# Side-chain substitutions in a nanobody against a Coprobacter immunity protein

A proline ends the chain of the target, immunity protein 8 of a polymorphic toxin system from Coprobacter. The starting nanobody contacted this C-terminal tail, a neighbouring proline-rich loop and several strands. All structures and outcomes here came from computational prediction, and none was measured in a laboratory.

Target sequence: MEVVNDAFSTARQLLKSTVPPCTETMDNPEYYEVRSINPERSEDILFGYVIKHTDSITIGFNDKLGENNMEQLFSKYLLQKMNEHKRIHIHEMNHQLREDLQEAINHLMRYYNEKNWNLP

Starting nanobody sequence: QVQLVESGGGLVQAGGSLRLSCAASGLTISNVNMGWFRQAPGKEREFVAAIYSNGSTYYADSVKGRFTISRDNSKNTQYLQMNSLKPEDTAVYYCAARAPDPSLPGRLKVYWGQGTQVTVSS

Computed backbone of the complex, before any changes:
Amino acid sequence: MEVVNDAFSTARQLLKSTVPPCTETMDNPEYYEVRSINPERSEDILFGYVIKHTDSITIGFNDKLGENNMEQLFSKYLLQKMNEHKRIHIHEMNHQLREDLQEAINHLMRYYNEKNWNLP
Amino acid sequence: QVQLVESGGGLVQAGGSLRLSCAASGLTISNVNMGWFRQAPGKEREFVAAIYSNGSTYYADSVKGRFTISRDNSKNTQYLQMNSLKPEDTAVYYCAARAPDPSLPGRLKVYWGQGTQVTVSS
């Protein structure tokens, strides 16, 4: 329980670093989510989320980026931890995972900026 | 129930200044990302400036150094100070806000004002 709470809190803090320009769309003790918008289509775009379960957490990111972009934005370590739905299920947050998640978030923020998805 | 109402547009000579206002109701501007877009005749709407929930700002390259976005949270109003105006700044200027969609929990919506005309004569 305490290990899972620490993992959730760490993942939440990593995602919160995107606000702004992202917007918090879910923020409760067991679910945190941030999104942006494609202004050309007035369509909100998932950035990422974390869900707390009894003994694990699930971390997900935008899963509509395409295979080529996924390989450029996420480390091999992260890609190997993803299931077929591009979600990461972990029981605890280790140092390597936290660092790789931070780097993925930074890359994804740059990608969103290039697409103009971080404009209001 | 969200409404954004622009004011302050008009006719000004090149080199002049105008200040646009956007009064918001139905949302609290300090909690959301706000901005200005503009649309010239025959062109697509383009980004001008943003002020994010944390107070940080971002500008299109074409207006950097000439335009300043700001807000007064006590009046729930954002502003665009436009200096050194050029004829190419002529457009309808729109206030925009990105906020959670009350009808679709977990989703976002962009709210737009009606627009205010800015005309810069040479």
């Amino acid at each position: 329980m305490e290990v899972v709470n620490d993992a959730f809190s760490t993942a939440r803090q990593l995602l919160k670093s995107t606000v702004p320009p992202c917007t918090e769309t879910m923020d409760n003790p067991e679910y945190y989510e941030v999104r942006s918008i494609n202004p050309e289509r007035s369509e909100d775009i998932l950035f990422g989320y974390v869900i707390k379960h009894t003994d694990s957490i699930t971390i997900g990111f935008n899963d509509k980026l395409g295979e080529n972009n996924m390989e450029q934005l996420f480390s091999k370590y992260l890609l190997q931890k993803m299931n077929e739905h591009k979600r990461i299920h972990i029981h605890e947050m280790n140092h390597q995972l936290r660092e790789d998640l931070q780097e993925a978030i930074n890359h994804l923020m740059r990608y969103y900026n290039e697409k103009n998805w971080n404009l209001p | 129930q969200v409404q954004l109402v622009e004011s302050g547009g008009g006719l000004v000579q090149a080199g002049g200044s105008l200040r646009l206002s956007c009064a918001a109701s139905g949302l609290t501007i300090s909690n959301v990302n706000m901005g200005w877009f503009r649309q010239a005749p025959g062109k697509e709407r383009e980004f001008v400036a943003a002020i994010y929930s944390n107070g940080s700002t971002y500008y299109a390259d074409s207006v950097k150094g000439r335009f300043t976005i700001s807000r007064d949270n006590s009046k729930n109003t954002q502003y665009l100070q436009m200096n050194s105006l050029k004829p190419e700044d002529t457009a309808v200027y729109y206030c925009a806000a990105r906020a959670p969609d009350p009808s679709l929990p977990g989703r976002l919506k962009v709210y737009w004002g009606q627009g205010t005309q800015v005309t810069v004569s040479s």

Residues are numbered sequentially along each chain, without an antibody numbering scheme. Every substitution was made in the binder, on the best design so far, and compared with that design.

## 1. Arginine 98 to proline

Changing arginine 98 to proline in CDR3 was a large predicted gain for binding. The arginine had hydrogen-bonded to target Ser36 and the backbones of Pro21, Trp117 and Leu119, and packed against Ser36, Ile37 and Pro120. Proline simply rested on target Ile37. Meanwhile, binder Leu108 gained a backbone hydrogen bond to target Asp44, and binder Trp112 met target Pro39. Removing a bulky charge and stiffening the loop may have seated CDR3 better. The proline was carried forward.

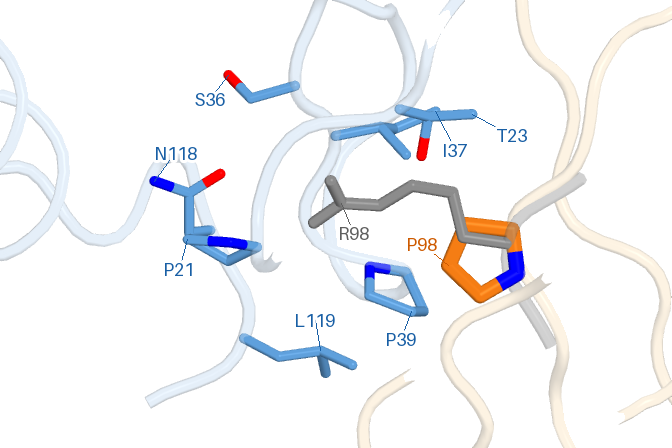
Arginine 98 to proline near target Pro21, Ser36, Ile37 and Leu119, with the old side chain gray, the new one orange and target residues blue. These views use one predicted model apiece and draw its polar contacts as dashes; the description keeps to bonds found in a majority of the models.

## 2. Tyrosine 58 to lysine

Substituting tyrosine 58 with lysine in CDR2 made predicted binding stronger. The tyrosine had lain against target Pro120, whereas lysine packed on Leu119 and hydrogen-bonded to Asn113 in a target helix. Binder Tyr52 picked up contact with target Pro120, although binder Trp112 left target Pro39. Lysine probably suited the position by offering both a hydrocarbon stem and a far-reaching polar tip. It was retained.

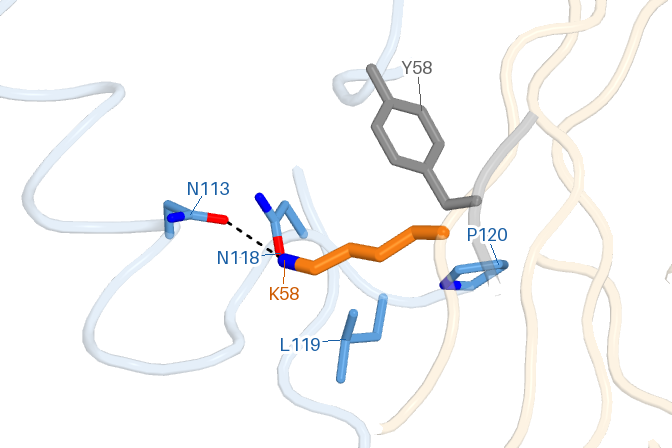
Tyrosine 58 to lysine, with target Asn113, Asn118, Leu119 and Pro120.

## 3. Lysine 58 to leucine

Against the best design so far, the lysine 58 to leucine mutant was predicted to bind worse. Leucine could not hydrogen-bond to target Asn113 and only grazed Leu119, while binder Asn33 and Tyr52 lost their packing on target Pro120. Hydrophobicity apparently could not replace the reach and polarity of lysine, which stayed.

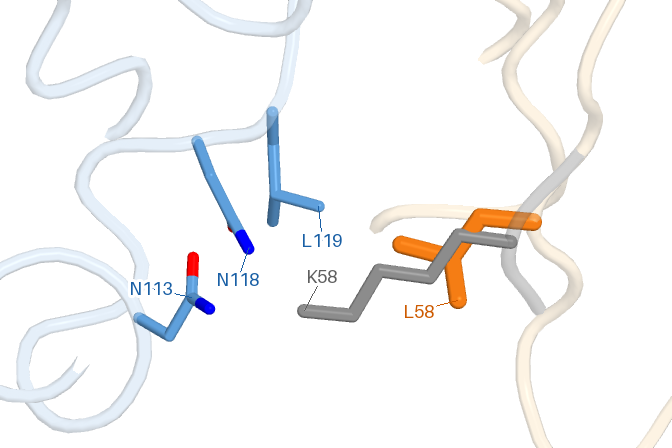
Lysine 58 to leucine, with target Asn113, Asn118 and Leu119.

## 4. Glycine 106 to arginine

Changing glycine 106 to arginine in CDR3 brought a decline in predicted binding. Glycine had only skimmed target Thr25, Met26, Glu33 and Arg35, whereas arginine packed against Met26 and Tyr31. Contacts at the tail also rearranged, with binder Asn33 and Phe37 leaving target Pro120. The added side chain may have shifted the whole binder, and it was not adopted.

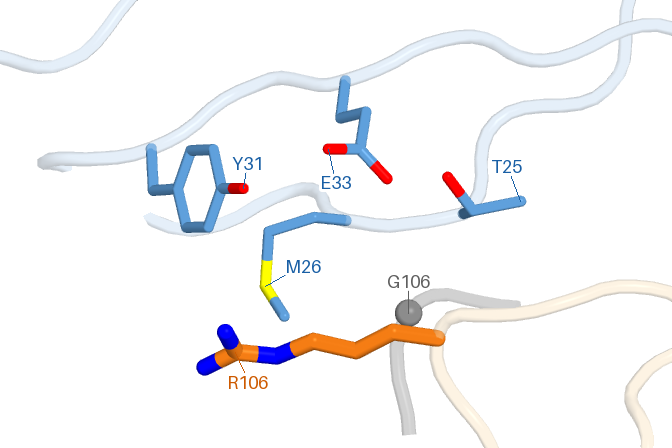
Glycine 106 to arginine, with target Thr25, Met26, Tyr31 and Glu33.

## 5. Arginine 107 to phenylalanine

The binder bearing the arginine 107 to phenylalanine substitution in CDR3 fell far below the best design so far in predicted binding. Arginine had packed on target Asp44 and formed a salt bridge with it, despite the like charge of target Arg35 nearby. Phenylalanine packed on both residues but could not pair with the carboxylate, and binder Asn33 and Tyr52 came off target Pro120. The salt bridge seemed to outweigh any repulsion, and arginine was kept.

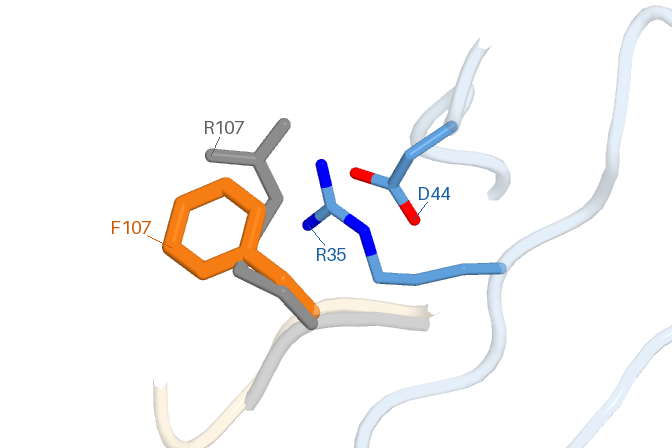
Arginine 107 to phenylalanine, with target Arg35 and Asp44.

## 6. Leucine 108 to asparagine

When leucine 108 in CDR3 was changed to asparagine, the binder was expected to bind far worse. Leucine had packed against target Thr23, Thr25, Arg35, Ile37 and Asp44, and its backbone had hydrogen-bonded to Asp44. The mutant could not be placed reliably on the target, so its contacts were unknown. A polar amide was presumably a poor replacement for a hydrophobic anchor on these strands. Leucine remained.

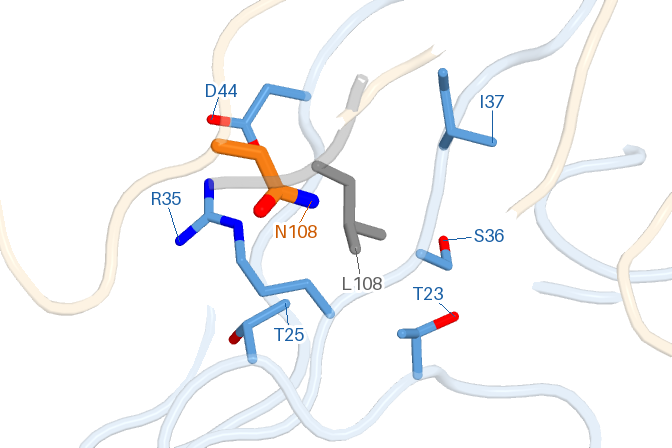
Leucine 108 to asparagine, with target Thr23, Thr25, Arg35, Ile37 and Asp44.

## 7. Arginine 107 to glycine

Replacing arginine 107 with glycine was a large predicted loss for binding. No dependable model of the complex emerged. Glycine removed the side chain that had packed and paired with target Asp44, and it may also have loosened CDR3. The mutant was discarded.

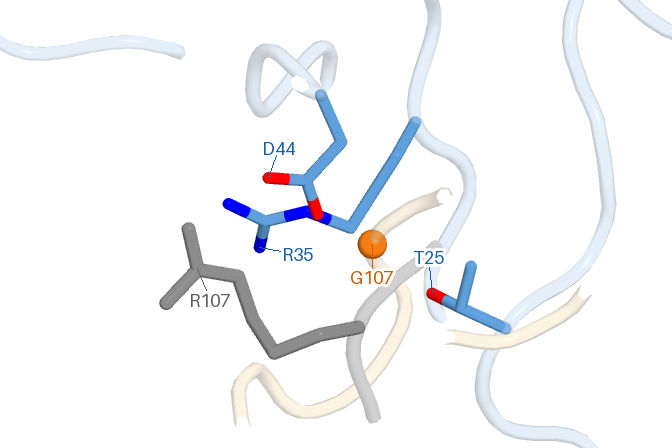
Arginine 107 to glycine, laid onto the earlier design's pose, with target Thr25, Arg35 and Asp44.

## 8. Arginine 107 to serine

Substituting arginine 107 with serine made predicted binding much weaker. Serine scarcely reached target Arg35 or Asp44, and the salt bridge was gone. The backbone of binder Gly106 gained a hydrogen bond to target Arg35, while binder Asn33 left target Pro120. Aromatic, minimal and small polar residues had now all fared poorly, suggesting a need for a long, positive side chain. Arginine stayed.

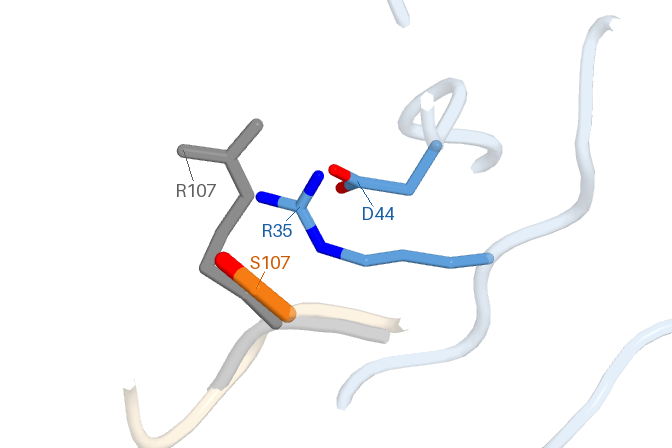
Arginine 107 to serine, with target Arg35 and Asp44.

## 9. Glycine 106 to leucine

Compared with the best design so far, the glycine 106 to leucine mutant was predicted to bind worse. Leucine packed against target Met26 and Tyr31, beyond the light contacts of glycine. However, binder Asn33 lost target Pro120, and binder Trp112 lost its hydrogen bond to target Ser42. Since neutral leucine fared like arginine, bulk or lost backbone freedom seemed likelier causes than charge. Glycine was kept.

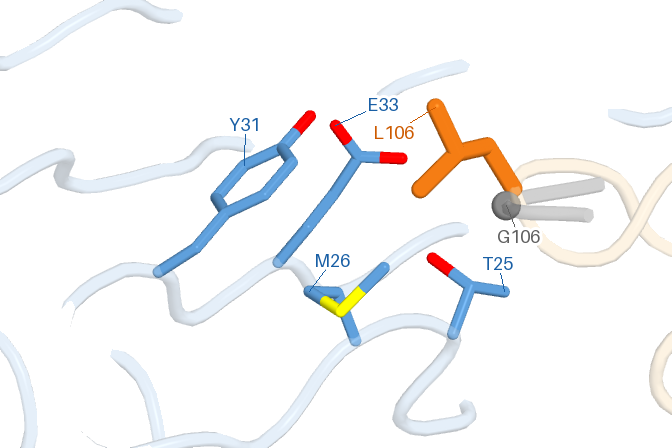
Glycine 106 to leucine, with target Thr25, Met26, Tyr31 and Glu33.

## 10. Methionine 34 to phenylalanine

Changing methionine 34 to phenylalanine in CDR1 produced no appreciable shift in predicted binding. Both residues made only glancing contact with target Pro120, although the mutant gained a hydrogen bond from the binder Gly106 backbone to target Arg35. This side chain usually points into the nanobody core, which could explain the indifference. Methionine was left in place.

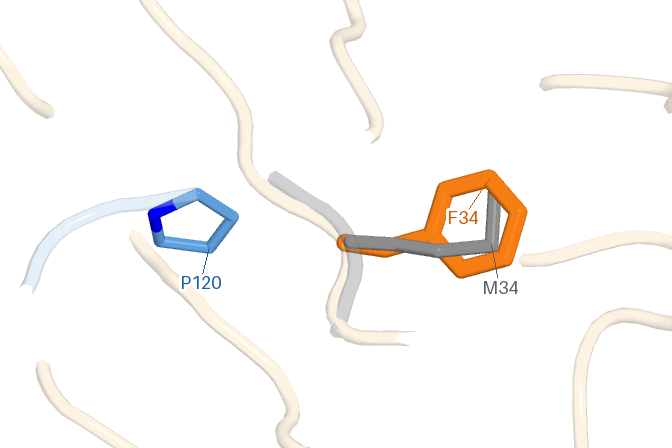
Methionine 34 to phenylalanine, with target Pro120.

## 11. Glycine 35 to alanine

The binder bearing the glycine 35 to alanine substitution in CDR1 underperformed the best design so far in predicted binding. Glycine had brushed target Pro120, whereas alanine made no consistent target contact. Binder Phe37 also lost Pro120, though the binder Gly106 backbone hydrogen-bonded to target Arg35. Even a methyl group may have crowded the space for the terminal proline. Alanine was not adopted.

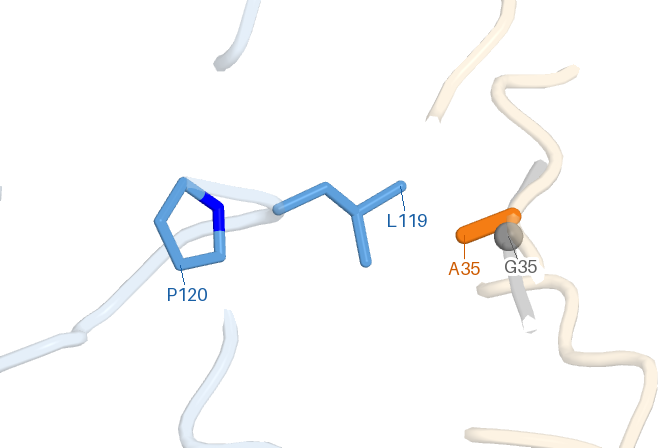
Glycine 35 to alanine, with target Leu119 and Pro120.

## 12. Tyrosine 52 to methionine

With tyrosine 52 in CDR2 changed to methionine, the binder was expected to bind worse. Tyrosine had packed on target Pro20, Pro21 and Pro120 and hydrogen-bonded to the Asn118 backbone. Methionine kept only Pro20. Binder Lys58 also lost target Leu119, while the binder Gly106 backbone again bonded to target Arg35. Aromatic rings pack well against prolines, and this one probably bridged the target's loop and tail. Tyrosine was retained.

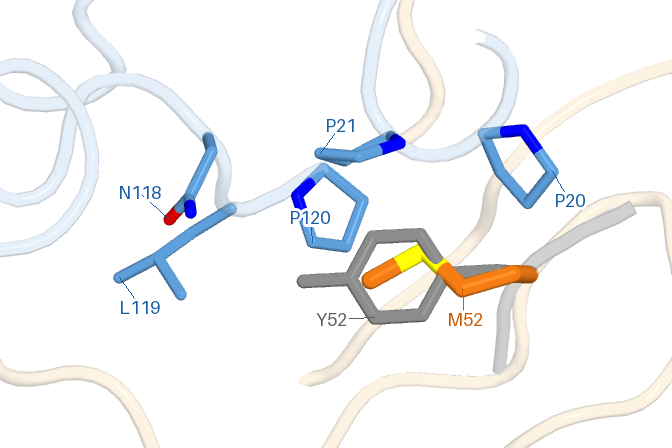
Tyrosine 52 to methionine, with target Pro20, Pro21, Asn118 and Pro120.

## 13. Valine 110 to leucine

Changing valine 110 to leucine in CDR3 was a predicted gain for binding. Valine had packed on target Ile37 and Ser42, and leucine kept these contacts while extending to Pro39. Binder Leu108 gave up its packing on target Arg35. The longer aliphatic side chain seemed to fill this largely nonpolar patch more completely, and it was carried forward.

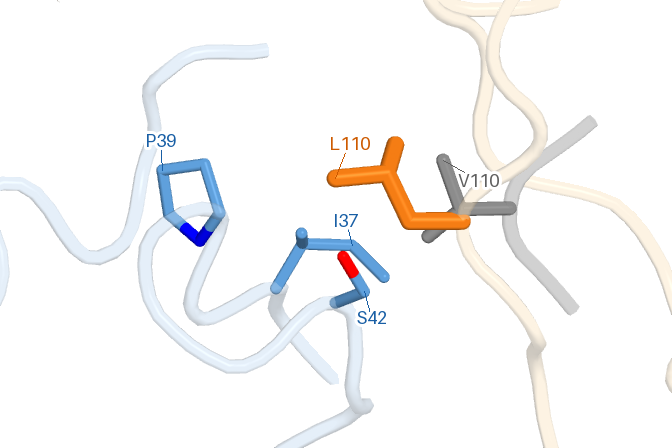
Valine 110 to leucine, with target Ile37, Pro39 and Ser42.

## 14. Glycine 106 to threonine

Substituting glycine 106 with threonine made predicted binding much weaker. Glycine had lightly touched target Thr25, Glu33 and Arg35, whereas threonine packed on Met26. At the target's tail, the backbone hydrogen bond accepted from binder Tyr52 moved from Asn118 to Leu119, and binder Lys58 shifted from Leu119 to Pro120. A branched residue may have distorted CDR3 and displaced these distant contacts. Glycine remained.

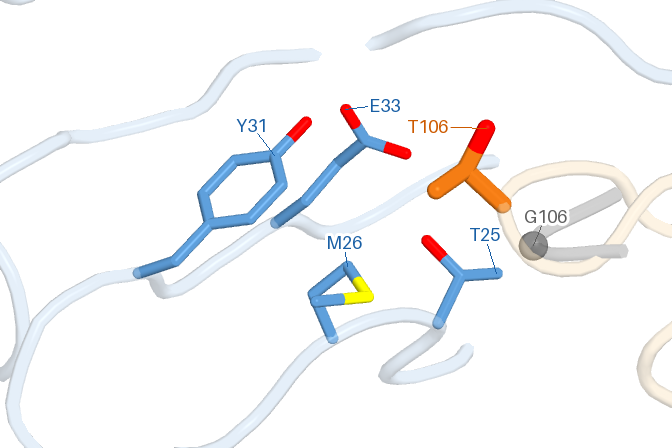
Glycine 106 to threonine, with target Thr25, Met26, Tyr31 and Glu33.

## 15. Lysine 58 to asparagine

Relative to the best design so far, the lysine 58 to asparagine mutant was predicted to bind worse. Asparagine traded target Asn113 and Leu119 for packing and a backbone hydrogen bond at Pro120. Binder Tyr52 lost its bond to the target Asn118 backbone. Tyrosine, leucine and asparagine all lacked the Asn113 hydrogen bond, which plausibly explained the advantage of lysine. Lysine was kept.

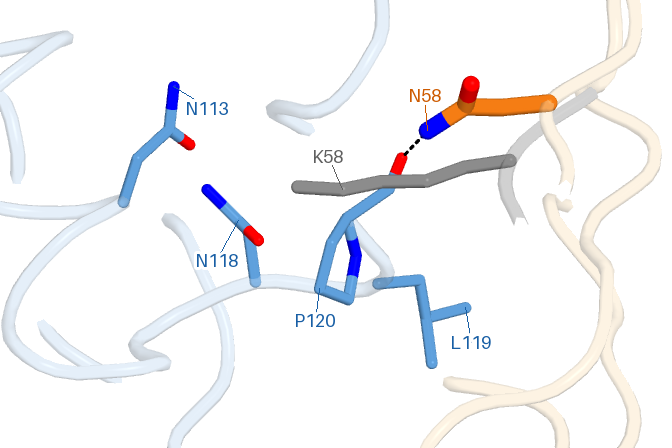
Lysine 58 to asparagine, with target Asn113, Asn118, Leu119 and Pro120.

## 16. Leucine 110 to phenylalanine

Changing leucine 110 to phenylalanine brought a steep decline in predicted binding. The ring kept the contacts with target Ile37, Pro39 and Ser42 and also reached Leu119. That target leucine left binder Phe47 and Lys58 for binder Ala50, and binder Tyr52 switched its hydrogen bond from the target Asn118 backbone to that of Leu119. Phenylalanine probably overfilled the space and pushed the tail aside. Leucine stayed.

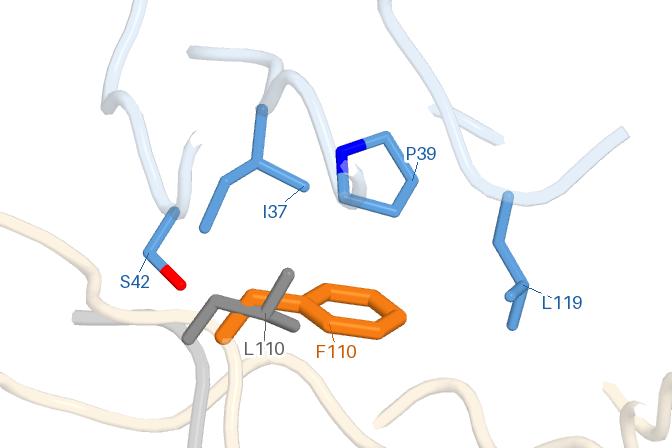
Leucine 110 to phenylalanine, with target Ile37, Pro39, Ser42 and Leu119.

## 17. Asparagine 33 to phenylalanine

The binder bearing the asparagine 33 to phenylalanine substitution in CDR1 fell well short of the best design so far in predicted binding. Asparagine had hydrogen-bonded to the target Pro21 backbone and packed on Pro120, whereas phenylalanine packed on Ile37 and Leu119. Binder Phe47 moved from target Leu119 to Pro120, and binder Leu110 gained a backbone hydrogen bond with target Ser42. The lost polar contact and added bulk may both have mattered. Asparagine was retained.

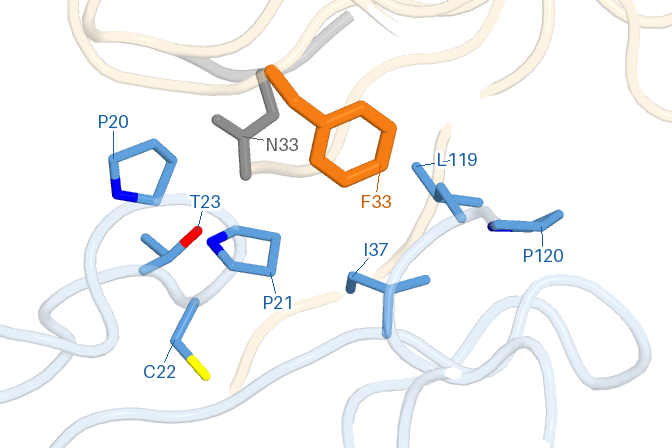
Asparagine 33 to phenylalanine, with target Pro21, Ile37, Leu119 and Pro120.

## 18. Glycine 106 to proline

When glycine 106 was changed to proline, the binder was expected to bind far worse. Unlike glycine, proline packed on target Met26 and Glu33, and its backbone hydrogen-bonded to Thr25. Binder Leu108 gained packing on target Arg35 and Ser36. However, binder Tyr52, Lys58 and Arg107 lost their respective contacts with target Asn118, Leu119 and Arg35. Every replacement at this position added contact yet fared worse, suggesting that the loop needed the small size or flexibility of glycine. Proline was not adopted.

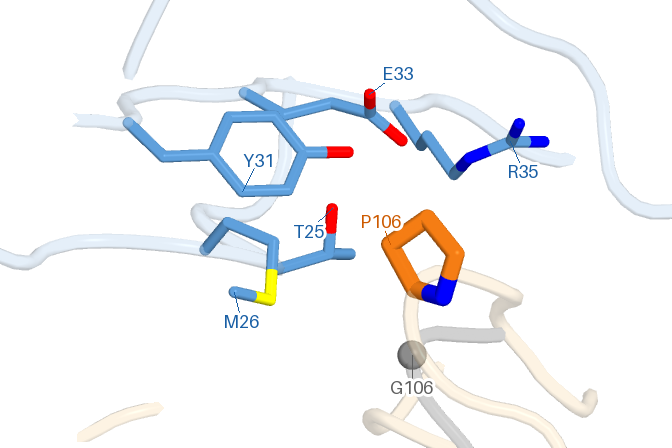
Glycine 106 to proline, with target Thr25, Met26, Glu33 and Arg35.

## Final design and preferences of the target

The best design overall was mutant 13, which combined arginine 98 to proline, tyrosine 58 to lysine and valine 110 to leucine. Its interface was modelled with confidence, and it was predicted to bind far better than the starting nanobody.

Final nanobody sequence: QVQLVESGGGLVQAGGSLRLSCAASGLTISNVNMGWFRQAPGKEREFVAAIYSNGSTKYADSVKGRFTISRDNSKNTQYLQMNSLKPEDTAVYYCAAPAPDPSLPGRLKLYWGQGTQVTVSS

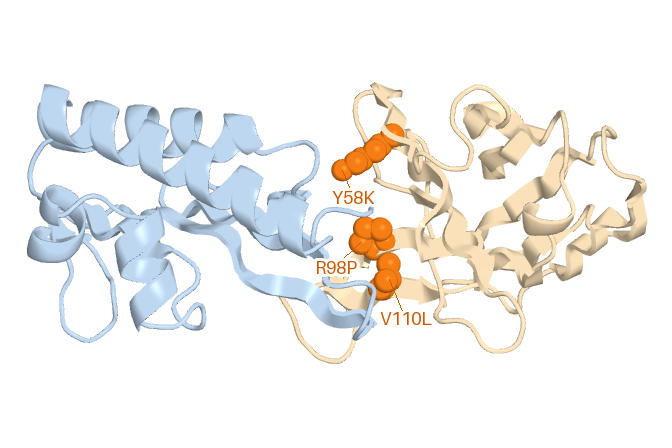
The whole final complex, with the target pale blue, the binder pale orange and the side chains that differ from the start as orange spheres.

On the target's strands, the predictions favored a hydrophobic CDR3 with a well-placed positive charge. Binder Leu108 covered target Thr23, Thr25 and Ile37, while binder Arg107 paired with target Asp44. Proline was preferred to arginine at binder position 98, and medium-sized leucine best suited position 110, against target Ile37 and Pro39.

Around the target's proline-rich loop and tail, the predictions favored aromatic packing with specific hydrogen bonds. These came from binder Tyr52 against the target prolines and Asn118 backbone, small polar binder Asn33 at the target Pro21 backbone, and long binder Lys58 reaching target Asn113. Framework Phe37 and Phe47 of the binder also packed on the tail, though neither was varied.

The predictions argued against replacing binder Gly35 or Gly106, putting phenylalanine at 33 or 110, removing the charge at 107, or making 108 polar. Extra local contacts were generally unfavorable when they came with displacement of the target's terminal Leu119 and Pro120.